# A nanobody on the acidic helices of an antidote protein

The nanobody covers a mostly helical surface of a probable addiction module antidote protein from the Telluria group. On this surface, a hydrophobic patch lies beside a stretch rich in aspartate and glutamate, with loops at the edges. All structures and outcomes here are computed predictions, not measurements, and real binding may differ.

Target sequence: MTVKTQTSQPHDEVVADMLRSDPEFRAAMINEVMLDGDHADMLILLRQLTLAEGGMKVIAERTGLNETALYRLMSAKGNPSLKNFSKLLDSLNLQLAVVAKRETVAA

Starting binder: QVQLQESGGGLVQPGGSLRLSCAASGRIGSRSFMSWFRQAPGKEREFVAVARWRRSSAFYADSVQGRFTVSRDDAKNTVYLQMNSLKPEDTAVYYCAIMDIDEDGYTDLYWGQGTQVTVSA

Predicted structure:
Amino acid sequence: MTVKTQTSQPHDEVVADMLRSDPEFRAAMINEVMLDGDHADMLILLRQLTLAEGGMKVIAERTGLNETALYRLMSAKGNPSLKNFSKLLDSLNLQLAVVAKRETVAA
Amino acid sequence: QVQLQESGGGLVQPGGSLRLSCAASGRIGSRSFMSWFRQAPGKEREFVAVARWRRSSAFYADSVQGRFTVSRDDAKNTVYLQMNSLKPEDTAVYYCAIMDIDEDGYTDLYWGQGTQVTVSA
């Protein structure tokens, strides 16, 4: 009975459910954002991934960061350190990788 | 608000090709993601492809990589899924979806009604 809650359903929860249930979609979304996403898109995707993994409290436990720090890191104006960004990715079963810039310029 | 209509499904022999269309009504932002999902009988809906509206490149599920291609026509506000070298395993209802990101970072998700693709000998 999705129709009666269409406008009242939290939209972030719907996208988070898709990311949780489909690992290939999750990877593809990350790749799209990391390849040519702006700063806000990246942080929004990280917020969605956090919701998919059980929310801020769960990710705080995995990373050793407190929830306040996580909210700041994933805000529109957040600027995570490389160390904290790597911890966040590790908590989401991801790791940083690099490719030569000229090989990905087609984007 | 965006409404989506898929078309182009049908019955095709293995090895054949189909092109699905997803026509969008309403404005699609440059930050939006266009995606295709499919659902075979008795299975969970699964990812097929995703692309950013403002770019021509896309990412694909492993099972369709090299056989399917996403493209779009900005003038017609339409996304395409070109499906080549079709296999019986590609039989499913195919759905297009748009994930829109507003200025405040909230996400909205819109689905089409689906179009049936059947690949049989």

At the start, binder framework residues F37, F47 and W111 cover the patch around target M18, F25 and A28. Binder R31, R52 and R55 form salt bridges in the acidic stretch of target E32, D36 and D41, while CDR3 reaches target H11 and D12. Each trial edits the binder and is compared with the baseline, the best design so far.

## CDR3 and the rim of CDR2

Trial 1, R54K/Y106E, leaves predicted affinity about the same. Both original side chains only graze the target. Binder K54 has no lasting contact and E106 sits near the like charge of target D12, with no evident net cost. The baseline stays.

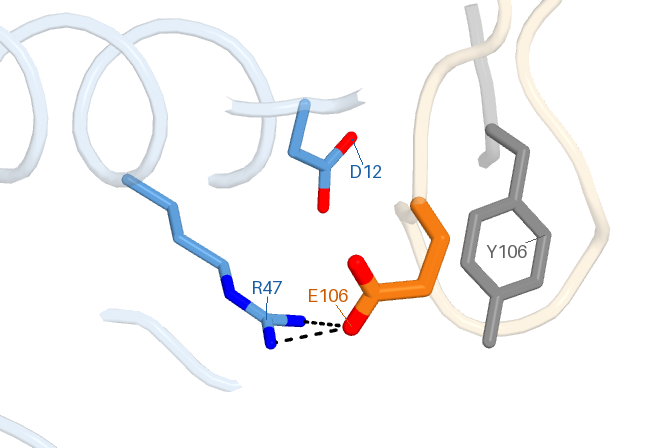
Y106E beside target D12 and R47, with the old side chain gray, the new one orange and target residues blue. These views use one predicted model apiece and draw its polar contacts as dashes; a bond that most other predictions lack is treated as absent in the text.

In trial 2, M99I/D108N increases predicted affinity. Binder I99 keeps contact with target M29 and trades target V15 for F25, while binder N108 preserves the hydrogen bond to target H11. The branched isoleucine may fit the patch better, or shedding a negative charge may suit this acidic target. Both edits enter the baseline.

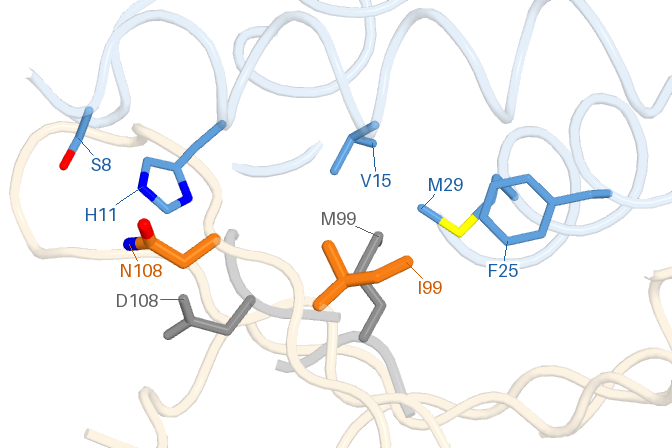
M99I/D108N with target H11, V15, F25 and M29.

The predicted effect of trial 3, R55Y/D104Y/T107N, is negative. Binder Y55 rests against target D36 without the former salt bridge, and binder N107 exchanges hydrogen bonds to target D12 for bonds to target H11 and Q48. Binder Y104 gains a backbone hydrogen bond to target R47, but binder G105 loses its own. The exchanges apparently cost more than they return, and none is kept.

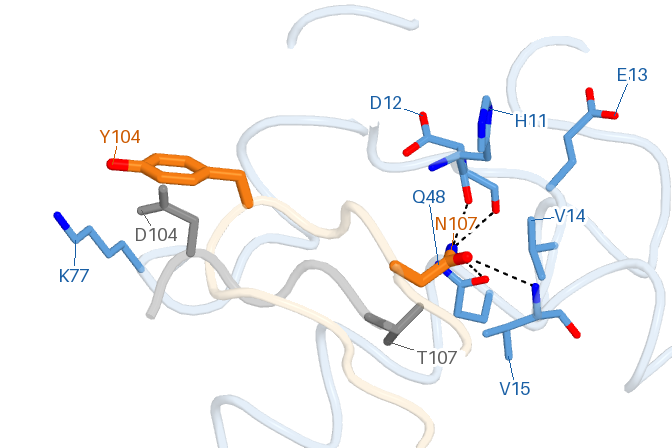
T107N/D104Y with target H11, D12, V15 and Q48.

Trial 4, S35G/R55H/D104E, has an essentially neutral predicted effect. Binder H55 replaces the salt bridge to target D36 with a hydrogen bond and packing, suggesting that a charge here is dispensable. Binder positions 35 and 104 make little contact before or after. The baseline is unchanged.

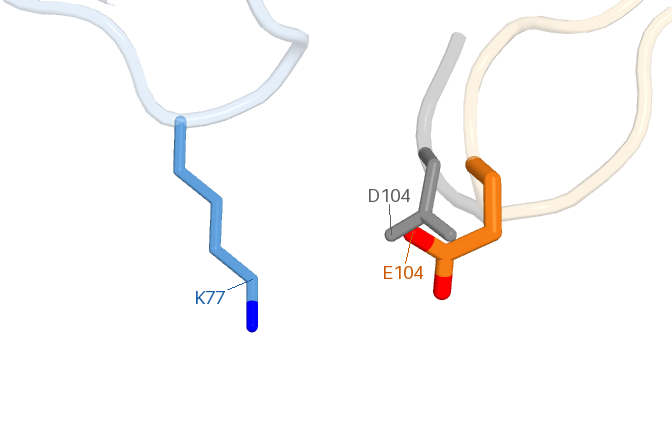
D104E with target K77.

## CDR1 and CDR2 along the acidic stretch

With F33R/I101T in trial 5, predicted affinity increases. In CDR1, F33 lies against target M29, E32 and V33. Arginine still touches target M29 and adds salt bridges to target E32 and D41, while the smaller T101 in CDR3 loosens contact with target I44. Charge pairing is the likely gain, though the edits are not tested separately. Both are carried forward.

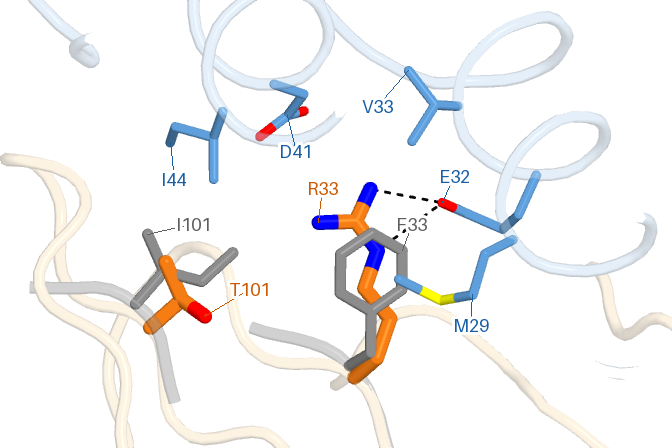
F33R/I101T among target M29, E32, V33, D41 and I44.

Trial 6, R33M/T101S, decreases predicted affinity sharply. Methionine retains contact with target M29 but cannot form salt bridges to target E32 and D41, and the binder shifts position. Binder S101, like the threonine, only brushes target I44, so the lost charge seems the likelier cause. The edits are dropped.

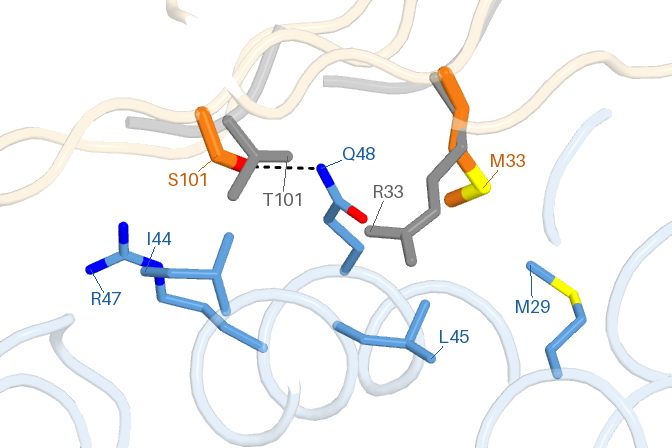
R33M/T101S near target M29 and I44, with the old binder laid onto the new pose.

Predicted affinity holds about steady in trial 7, S57A/F59I. In CDR2, I59 keeps contact with target A28 and E32 but gives up target N31 and L35, while binder position 57 remains peripheral. New hydrogen bonds from binder R33 and R52 to the backbone of target D36 may compensate. The baseline stands.

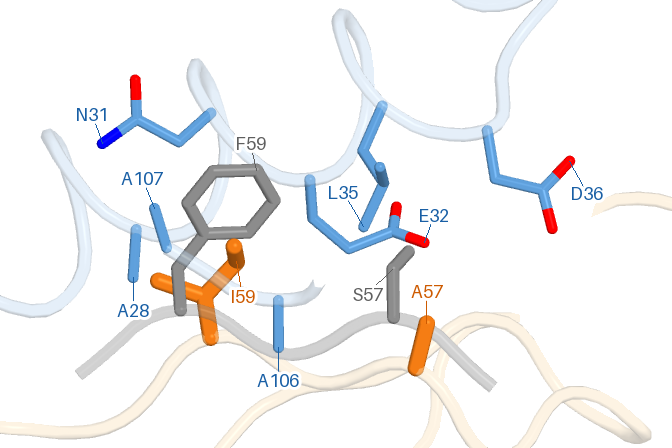
F59I/S57A with target A28, N31, E32, L35 and D36.

Trial 8, R33M/I99Y/Y106M, has a strongly negative predicted effect. Binder position 33 again loses its salt bridges. Binder Y99 spreads over target V15, M18 and F25, while binder L109 leaves target M18 and binder position 106 leaves target Q9. The parallel with trial 6 points to R33M, although crowding by tyrosine could contribute. Nothing is retained.

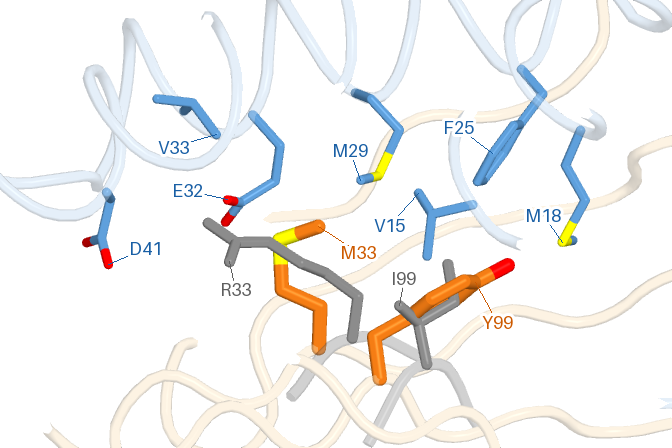
R33M/I99Y with target V15, M18, F25, M29, E32 and D41.

In trial 9, R55H/F59K, predicted affinity decreases greatly. The variant cannot be placed reliably on the target, so its contacts offer no explanation. R55H is tolerated in trial 4, which casts suspicion on replacing the ring that covers target A28, N31, E32 and L35 with a charged lysine. The baseline stays.

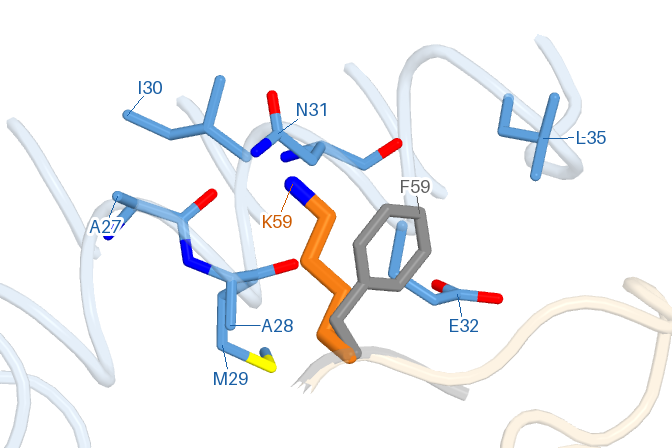
F59K near target A28, N31, E32 and L35, with the variant laid onto the earlier design's pose.

For trial 10, R31Y/L109Y, the predicted effect is large and negative. In CDR1, Y31 lies against target A40, D41, I44 and A76 but forfeits the salt bridges to target D38 and D41. In CDR3, Y109 leaves target V14 and M18 for target D12, V15, A16 and L19. Broader contact seems a poor substitute for matched charge or a snug leucine, and both edits are discarded.

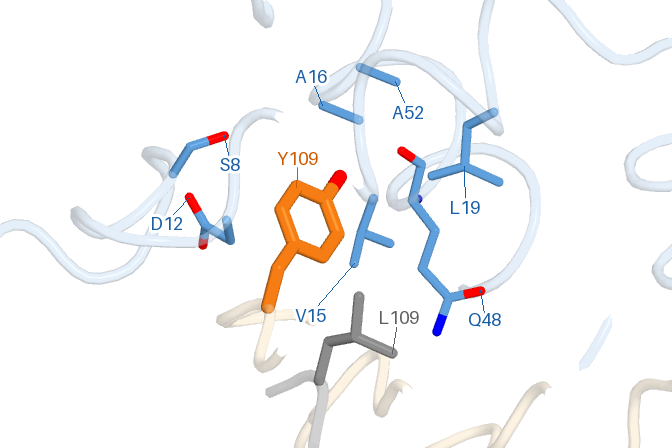
L109Y among target D12, V15, A16, L19 and Q48.

## The CDR3 tip and the CDR1 face

Trial 11, E103D/Y106N, makes no appreciable difference to predicted affinity. Binder position 103 skims target A76 either way, and binder N106 largely loses the tyrosine's contact with target Q9, which therefore seems to matter little. Neither edit is adopted.

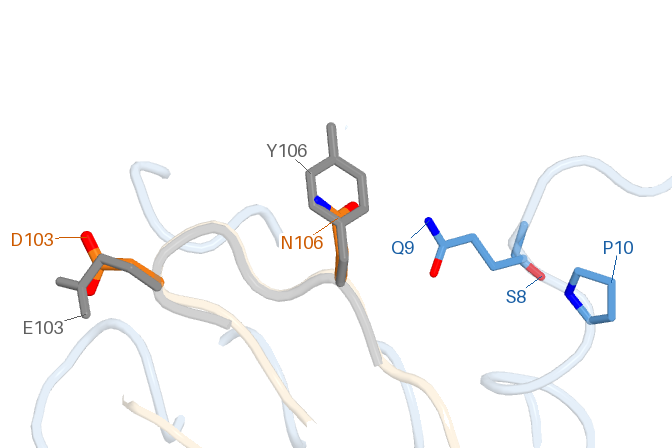
Y106N/E103D with target S8, Q9 and P10.

Predicted affinity decreases in trial 12, E103V/G105P. Binder P105 keeps the backbone hydrogen bond to target R47, and binder V103 loses only a faint touch on target A76, so the contacts do not explain the result. Proline may restrict a loop that needs glycine's freedom. The baseline remains.

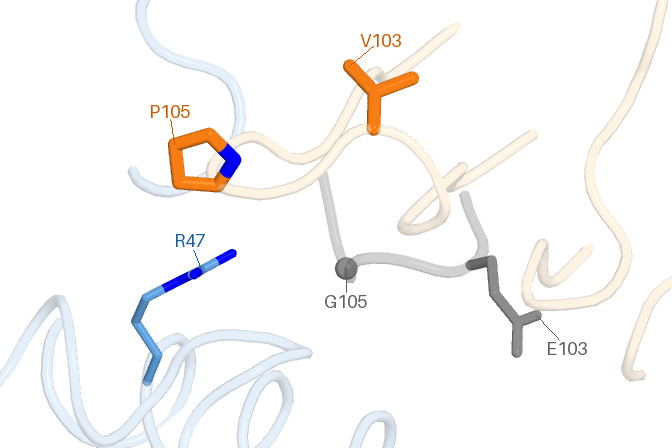
G105P/E103V near target R47, with the old binder laid onto the new pose.

Trial 13, R33K/S35H/Y106R, gives a negative predicted effect. Binder K33 pairs with target E32 but not D41, perhaps because lysine lacks arginine's broad charged group. Binder H35 gains contact with target F25, but binder R106 approaches the like charge of target K4, and binder V50 and L109 lose hydrophobic contacts. Any of these changes could contribute, and the edits are set aside.

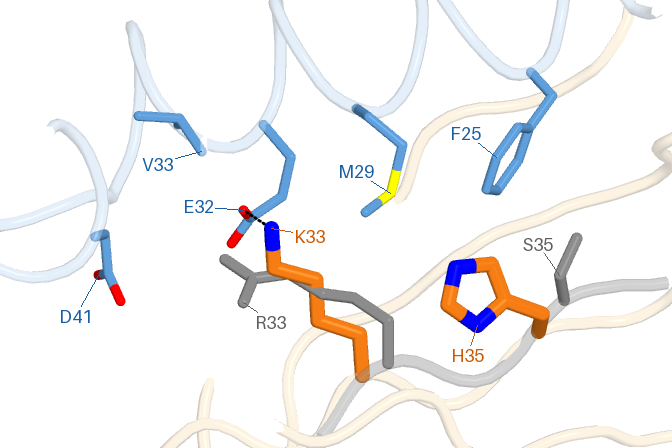
R33K/S35H with target F25, M29, E32 and D41.

## CDR2 and the CDR3 backbone

In trial 14, R52G/R55Y/S57R, predicted affinity is roughly unchanged. Binder G52 gives up the salt bridge to target D41, and the binder settles differently. Its Y55 engages target D36, while its R57 lies against and hydrogen-bonds to target L35 and D36, plausibly offsetting the loss. The baseline is kept.

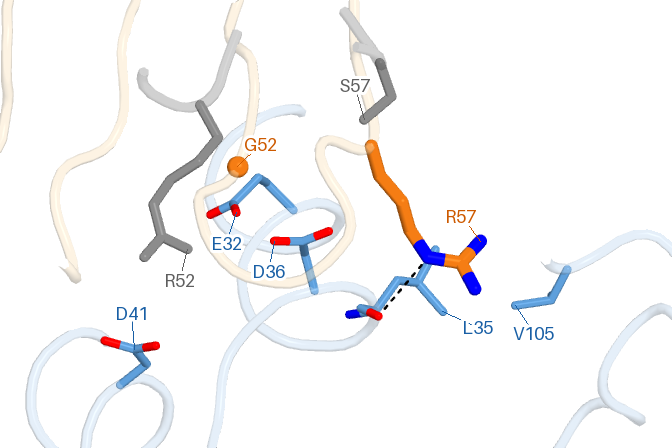
S57R/R52G with target E32, L35, D36 and D41.

The predicted effect of trial 15, R52K/S57K/F59Y, is positive. Binder K52 preserves the salt bridge to target D41, and binder K57 adds positive charge near target D36 while hardly touching it. Binder Y59 stays against target A28, N31 and E32, trading contact with target L35 for a hydrogen bond to target D36. The hydroxyl, the added charge or both may help. All three edits join the baseline.

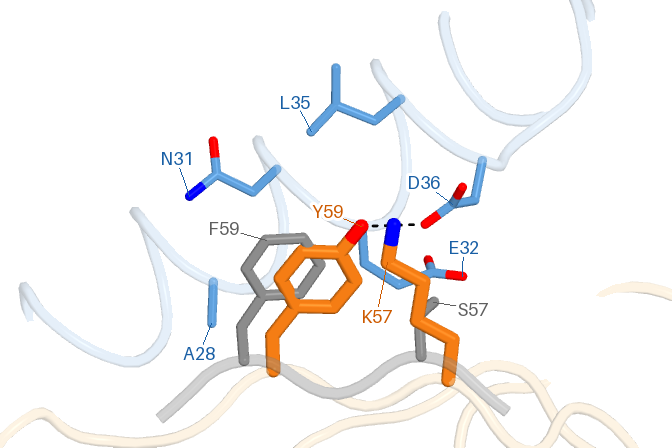
F59Y/S57K with target A28, N31, E32, L35 and D36.

Trial 16, V50Q/Y59R/E103D, brings a steep decrease in predicted affinity. Binder Q50 swaps hydrophobic contact with target A28 for a hydrogen bond to target E32, binder R59 retains only target A28, and the pose moves. With E103D tolerated in trial 11, the CDR2 edits are the likelier cause, echoing trial 9 at position 59. None is carried forward.

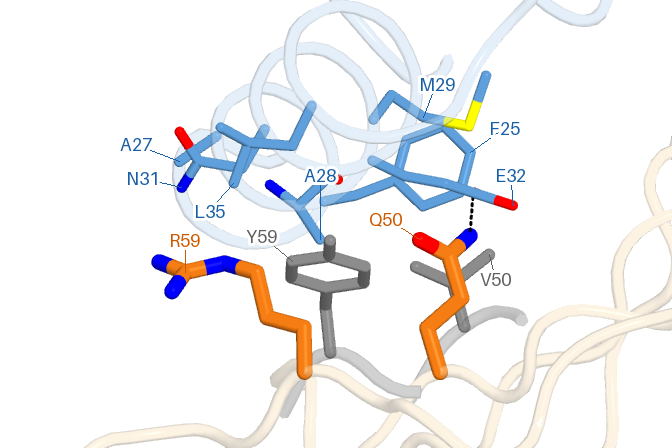
Y59R/V50Q with target F25, A28, N31 and E32.

With G105D/N108S in trial 17, the predicted effect is strongly negative. Binder D105 gains a salt bridge to target R47 and contacts with target I44 and A76. However, binder position 108 loses target P10, and binder I99 loses target M29. The contacts hardly explain so large a drop, but replacing glycine may strain the loop, as suspected in trial 12. The baseline stays.

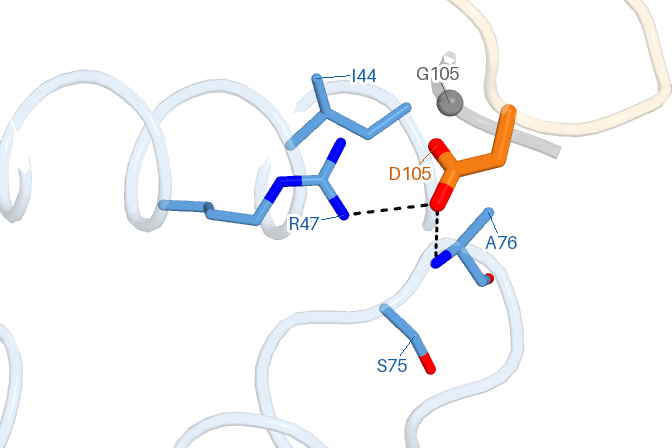
G105D with target I44, R47, S75 and A76.

## The whole interface

The best design comes from trial 15 and carries F33R/R52K/S57K/F59Y/M99I/I101T/D108N. Its predicted affinity is far above that of the start, and its interface is modelled with confidence.

Final binder: QVQLQESGGGLVQPGGSLRLSCAASGRIGSRSRMSWFRQAPGKEREFVAVAKWRRSKAYYADSVQGRFTVSRDDAKNTVYLQMNSLKPEDTAVYYCAIIDTDEDGYTNLYWGQGTQVTVSA

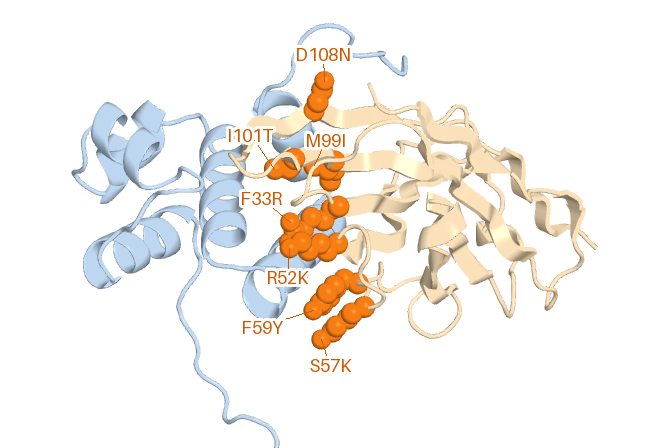
The final complex, with the target pale blue, the binder pale orange and side chains that differ from the start as orange spheres.

The predictions favor positive charge aimed at the acidic stretch: binder R31 facing target D38 and D41, and especially binder R33 spanning target E32 and D41. Binder positions 52, 55 and 57 appear more forgiving. Binder position 59 does best uncharged, with tyrosine offering both packing and a hydrogen bond.

Over the hydrophobic patch, the favored design uses nonpolar binder V50, I99 and L109 alongside framework F37, F47 and W111, whose importance no edit tests. In CDR3, it keeps G105 and T107 for backbone hydrogen bonds to target R47 and H11.

Because the edits come in groups, the cautions are inferences. On the binder, the predictions disfavor removing arginine at 31 or 33, placing a positive charge at 59, making 50 polar, enlarging 99 or 109 to tyrosine, and replacing G105, even when new contacts appear.